Side-chain swaps in a minibinder against an archaeal PUA-like domain

A tyrosine stands on a target helix, beside a hydrophobic patch and an exposed strand edge. This site belongs to an archaeal rRNA small subunit methyltransferase F RNA-binding PUA-like domain-containing protein, of which the sequence below may be one domain. The 67-residue binder meets it with two helices and a strand that pairs with the target's. All structures and outcomes here come from calculation, not from measured binding.

Target: MPNSRNKAKKYLEERFGVETKELTLKEISGDFWLTSSEESNLEFETEGIRAVRVMDIGLKPTTYLLQLLDDEISRNVIEVNEKEMKTLEEGGMIQRTMGKKGYIALKFQGRVIGCGLYKDELVSSRIPEGRMKELVDSF

Starting binder: MEFESLREAAAALLSFLRRLVEAGKVASVLIDDDESDFERTGKGNPTPEERRRLAELLAAFKERRAR

Modelled complex:
């Protein structure tokens, strides 16, 4: 059942409004990885970039995947400014009114920088702390 | 080596990694957004030139993400 095996593609299309036909997403140990081919020549040998994690509460895109999609993301994406970036880097939250709660894409200066989380009119960062520090330090 | 987009850099990186895996030189190479890449060795070993090429592709992919 090809479509049922790629719930990560359905999630990305519905949540972020992207086309996933050209993405090869392979399930490895419960998560979905961007690979060069769905075909595996060996059972235990593979290459990949983690793209979608399967969490207890649902699917979560990685920062790498969202940055790779970049301008193709048309839903659940917000632009943040330098002051908001500093708030997020310090572990704070910024106030927004968005639609359905869940993971979102964060943009800074017109580029997707990674994953955020929207809940109860608040947005927090899910970008790795080291990466956030690099972004803020480059101001 | 320069790429026009992160998607193009990722494709080049993954394609090269696939060739190393198929040649038995690595068993797995998994790249994660937590910056903790994972490499499991295969029965063979990459040549110094293959190691250099891999480092170039990783740098190109990760450098574009940093920018």
């Amino acid at each position: 059942m090809p479509n049922s095996r790629n719930k990560a593609k359905k999630y990305l299309e519905e949540r972020f409004g992207v086309e996933t036909k050209e993405l090869t997403l392979k399930e490895i140990s419960g998560d979905f990885w961007l690979t060069s081919s769905e075909e595996s020549n060996l059972e235990f040998e593979t290459e990949g970039i983690r793209a979608v994690r399967v969490m207890d509460i649902g699917l979560k895109p990685t920062t790498y995947l969202l940055q790779l999609l970049d301008d193709e993301i048309s839903r659940n994406v917000i632009e943040v400014n330098e002051k908001e970036m500093k708030t997020l880097e310090e572990g704070g939250m910024i106030q927004r009114t968005m639609g359905k709660k869940g993971y979102i894409a964060l943009k800074f200066q017109g580029r997707v920088i990674g994953c955020g989380l929207y809940k109860d009119e608040l947005v927090s960062s899910r970008i790795p702390e080291g990466r956030m520090k690099e972004l803020v330090d480059s101001f | 080596m320069e790429f026009e987009s992160l998607r193009e850099a990722a494709a080049a990186l993954l394609s090269f990694l696939r060739r190393l895996v198929e040649a038995g030189k690595v068993a797995s190479v998994l790249i994660d957004d937590d910056e903790s890449d994972f490499e499991r060795t295969g029965k063979g070993n990459p040549t110094p030139e293959e190691r250099r090429r891999l480092a170039e592709l990783l740098a190109a992919f990760k450098e574009r993400r940093a920018r």

Trial 1. Binder L6, in the first helix, rests against target Q67 and L68. Binder loop residue D33 touches target T62, T63 and Y64, hydrogen bonding to the T63 backbone. How does L6F+D33E compare with the start?

Prediction: The pair comes out ahead and becomes the running best. F6 additionally reaches target Y64, while E33 keeps the backbone bond and adds a salt bridge to target K60 and contact with P128. Greater reach may help at either position, but this trial cannot separate them.

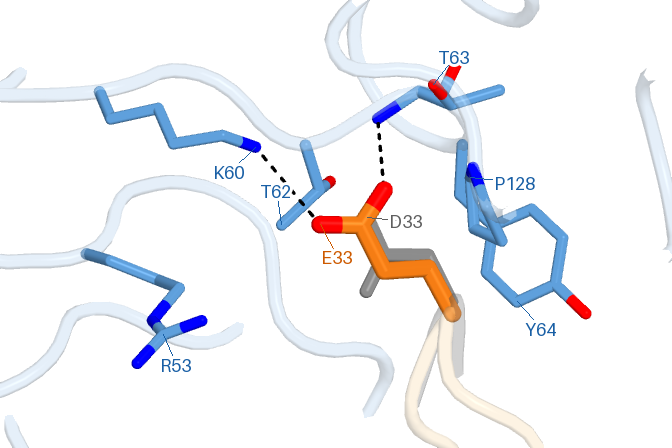
D33E near target K60, T63, Y64 and P128, with the old side chain gray, the new one orange and target residues blue. The close-ups each come from a single predicted structure, whose polar contacts are dashed; some don't hold up in repeat predictions, and the text doesn't count them.

Trial 2. In the binder's second helix, F61 lies against target I49 and Y64, and K62 grazes Y64. What follows from F61H+K62I?

Prediction: A large predicted loss, with no reliable placement of the binder. Polar histidine may suit the hydrophobic patch poorly, though either swap could be responsible.

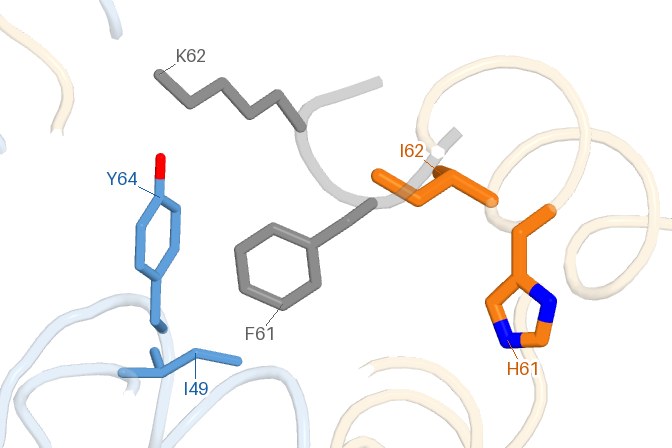
F61H+K62I laid onto the earlier design's pose, beside target I49 and Y64.

Trial 3. Binder L13, in the first helix, only brushes target I49. Does L13A matter?

Prediction: It is predicted to be very damaging, and the complex becomes uncertain. So faint a contact hardly explains this; leucine may instead support the binder's own core.

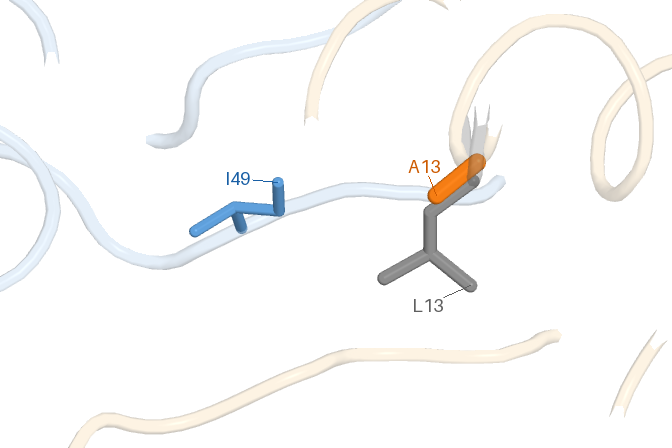
L13A beside target I49.

Trial 4. On that helix, A11 has no lasting target contact, while L14 nestles among target L34, T35, G48 and I49. How does A11S+L14I fare?

Prediction: The calculation strongly disfavors it. S11 stays clear of the target, and I14 trades target G48 for S36. Isoleucine's branching near the backbone may fit poorly, and both swaps could weaken the helix.

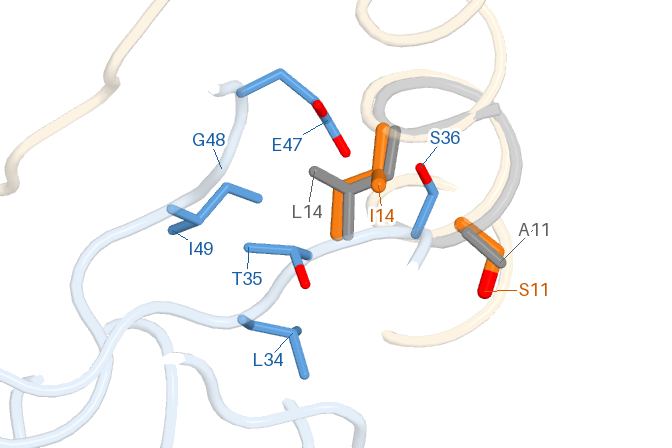
A11S+L14I with target L34, T35, S36, G48 and I49.

Trial 5. Binder K43 sits in a loop without persistent target contact. What does K43R do?

Prediction: It brings a predicted gain and joins the running best. Arginine keeps the positive charge and likewise makes no lasting contact, so the interface offers no explanation.

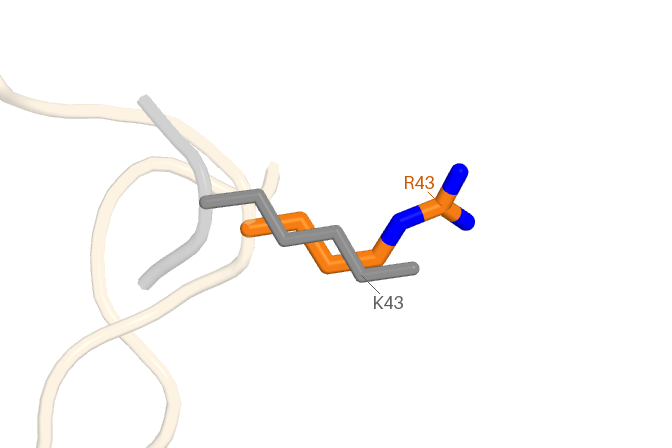
K43R, with no target residue near enough to draw.

Trial 6. Binder L30, on the pairing strand, touches target W33, E47 and G48. What is the effect of L30Q?

Prediction: The variant is a much poorer predicted binder. Q30 retains only target W33. Binder A27 and R40 lose hydrogen bonds to the target backbone at T46 and F44, and binder V21 leaves target E45. Leucine's nonpolar packing plausibly helps seat the whole strand.

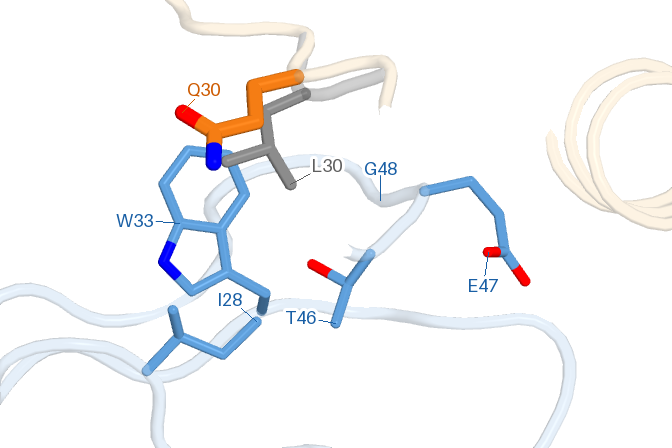
L30Q with target I28, W33, T46, E47 and G48.

Trial 7. Binder R7, in the first helix, leans on target L68 and forms a salt bridge with E72. Where does R7D land?

Prediction: It comes out far behind, without a dependable bound arrangement. Short, negative aspartate probably gives up the packing and repels target E72.

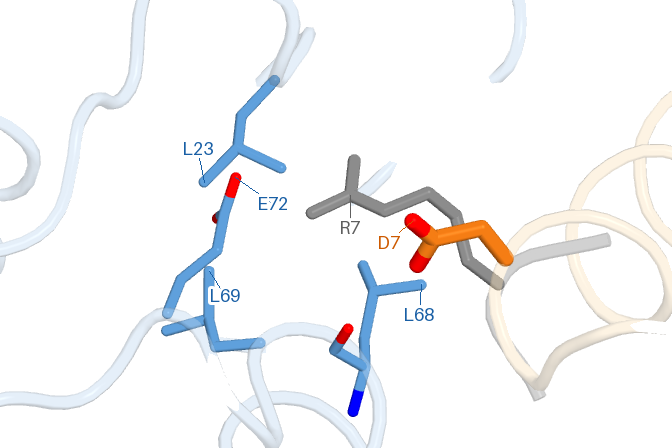
R7D near target L23, L68, L69 and E72.

Trial 8. Binder A10, in the first helix, skims target I49 and L68. Binder E33 pairs with target K60 and contacts T62, T63, Y64 and P128. What about A10L+E33D?

Prediction: The predicted loss is large, and the model is too uncertain to assign contacts. Leucine may crowd a tight space, and aspartate may fall short of target K60.

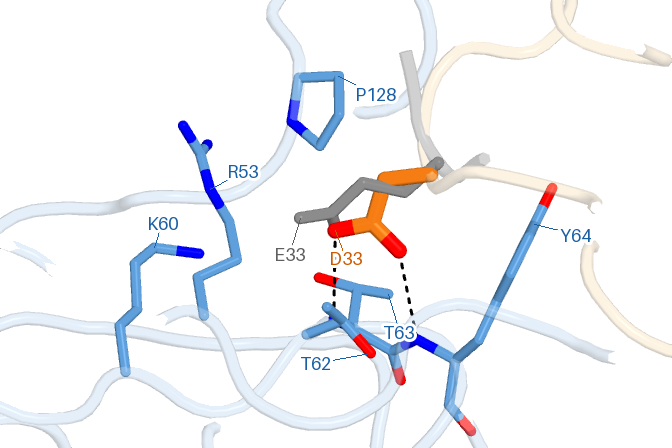
E33D with target R53, K60, T62, T63, Y64 and P128.

Trial 9. Binder K62, in the second helix, makes only glancing contact with target Y64. How does K62R compare with the running best?

Prediction: It is predicted to be advantageous and is carried forward. R62 hydrogen bonds to target Y64, probably because arginine's longer reach and broad guanidinium group bring a donor into range.

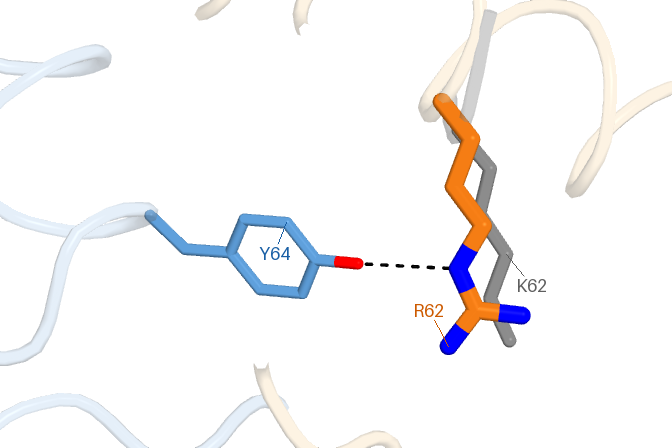
K62R beside target Y64.

Trial 10. Binder L17, in the first helix, lies against target E47, while binder R64, in the second, has no regular target partner. What does L17S+R64Q bring?

Prediction: The pair is heavily disfavored by the calculation. S17 still touches target E47, Q64 stays unengaged, and some packing is added elsewhere, so the contacts do not explain it. Small, polar serine might weaken the binder's fold, but neither swap is isolated.

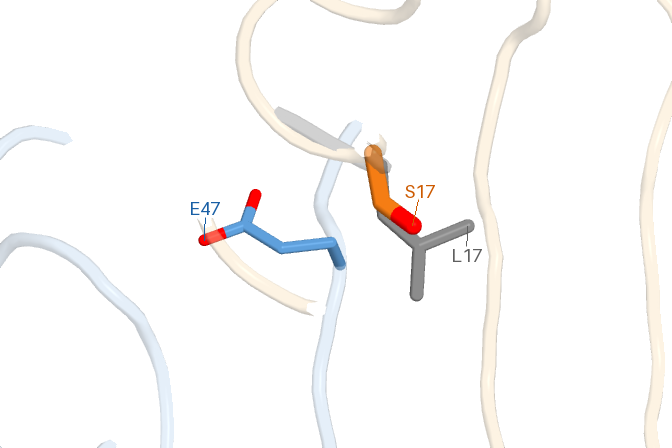
L17S beside target E47.

Trial 11. Binder strand residue I31 makes backbone hydrogen bonds with target G48 and R50 and touches I49. Binder R65, in the second helix, meets target Y64 and the like-charged R131 and forms a salt bridge with E134. How does I31V+R65A do?

Prediction: It comes out behind. V31 preserves its contacts. A65 keeps target Y64 and its backbone bonds to Q67 and R131, but loses the salt bridge and R131 packing. Those losses may outweigh any relief from repulsion, though valine's smaller size could also contribute.

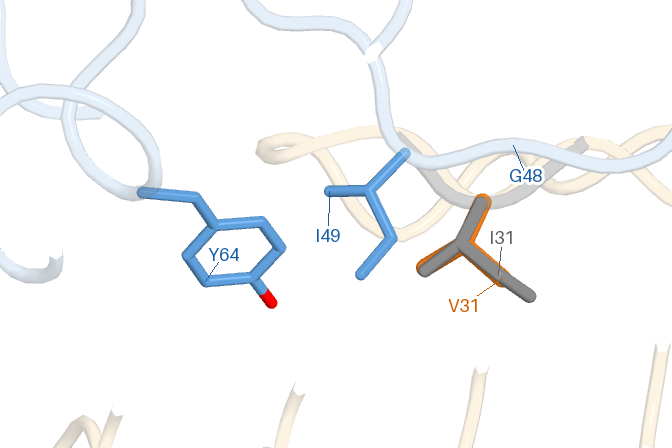
I31V with target G48, I49 and Y64.

Trial 12. In the running best, first-helix L14 contacts target L34, T35, S36, G48 and I49. What happens with L14M?

Prediction: A large predicted loss results. M14 loses target S36 and G48, although other binder residues add contacts. Together with the isoleucine variant, this suggests that leucine's shape matters beyond its hydrophobicity.

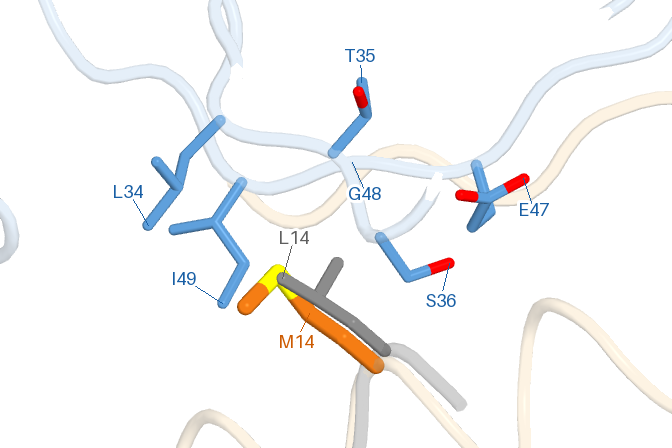
L14M among target L34, T35, S36, G48 and I49.

Trial 13. Binder loop residue E33 still reaches target K60, T62, Y64, P128 and the T63 backbone. What does E33D do alone?

Prediction: It gives a poorer predicted binder. D33 forms a salt bridge with target R53 instead of K60 and loses P128. With charge unchanged, glutamate's extra methylene appears useful, which supports a role for D33E in trial 1.

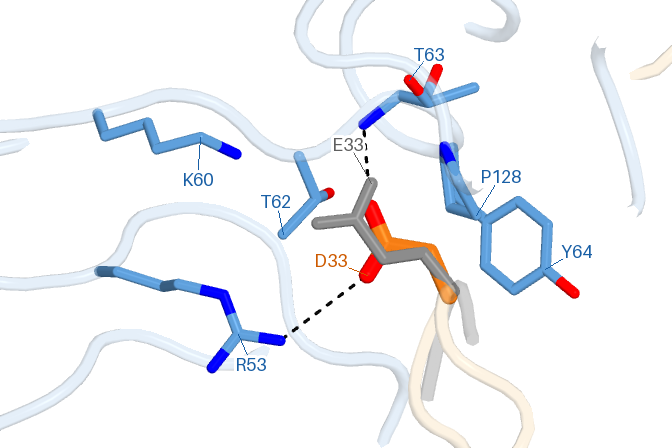
E33D near target R53, K60, T63 and P128.

Trial 14. Binder I31 covers target I49 while its backbone pairs with G48 and R50. How does the isomeric swap I31L fare?

Prediction: It falls far behind. L31 keeps the same partners, but binder R62 loses its hydrogen bond to target Y64, while binder R18 gains one to target S37. Isoleucine's beta branching, which valine shares, may help hold the strand in position.

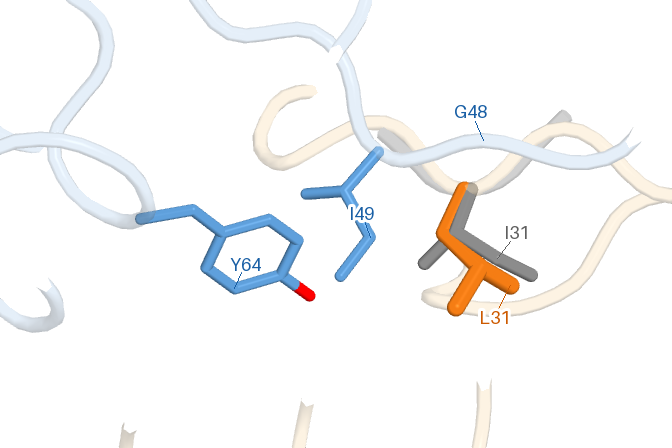
I31L with target G48, I49 and Y64.

Trial 15. Binder F6, in the first helix, sits against target Y64, Q67 and L68. What comes of F6N?

Prediction: The swap is predicted to be severely damaging. N6 hydrogen bonds to the target Q67 backbone and retains L68, but loses Y64. The polar bond apparently cannot replace a broad nonpolar surface.

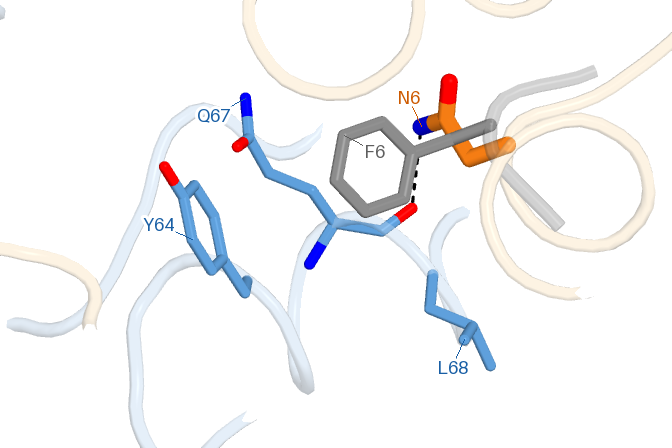
F6N beside target Y64, Q67 and L68.

Trial 16. Binder F61, in the second helix, presses on target I49 and Y64. What is the result of F61W?

Prediction: The calculation strongly disfavors it. W61 touches the same residues, so contacts leave the cause open. The larger ring may strain the packing between binder and target.

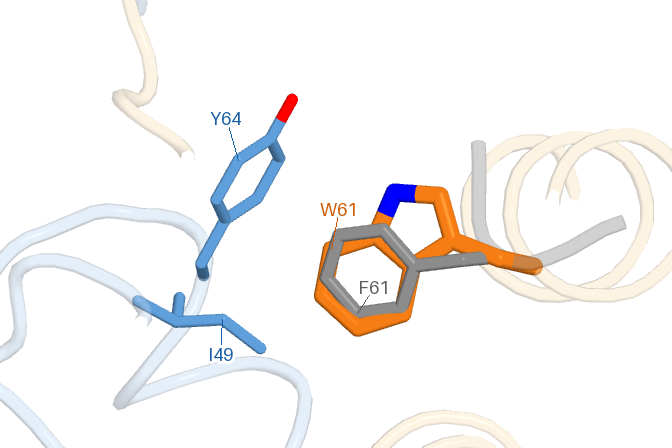
F61W beside target I49 and Y64.

The overall best carries L6F+D33E+K43R+K62R. It is a far better predicted binder than the start, with a confidently modelled interface.

Final binder: MEFESFREAAAALLSFLRRLVEAGKVASVLIDEDESDFERTGRGNPTPEERRRLAELLAAFRERRAR

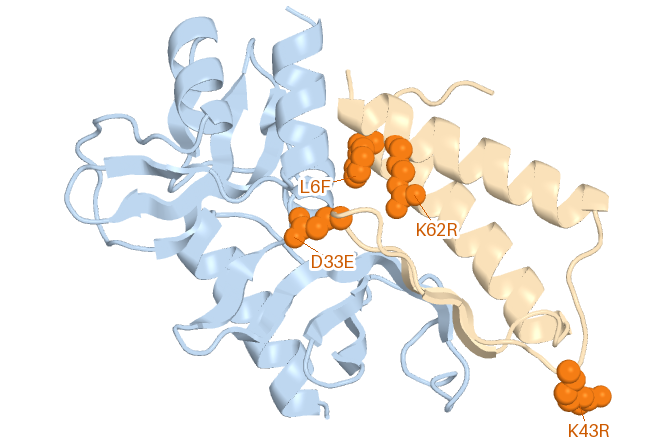
The final complex, with the target pale blue, the binder pale orange and side chains that differ from the start as orange spheres.

The predictions favor a binder strand whose A27, V29 and I31 backbones pair with target T46, G48 and R50, with isoleucine at 31 and leucine at 30 against target W33. Around it they prefer closely fitted nonpolar groups: binder L14 by target L34 and I49, binder F61 on target I49 and Y64, and a large hydrophobic residue at binder position 6.

At the polar margins they favor long side chains: binder R7 toward target E72, binder E33 toward target K60, and binder R62 toward target Y64. Binder L13 and R43 are also preferred despite little or no target contact, while the case for keeping binder A10, L17 and R65 rests only on paired swaps. The calculations argue against making the hydrophobic contacts polar, reversing the charge at position 7, shortening the acid at 33, or treating similar hydrophobic residues as interchangeable at 14, 31 and 61.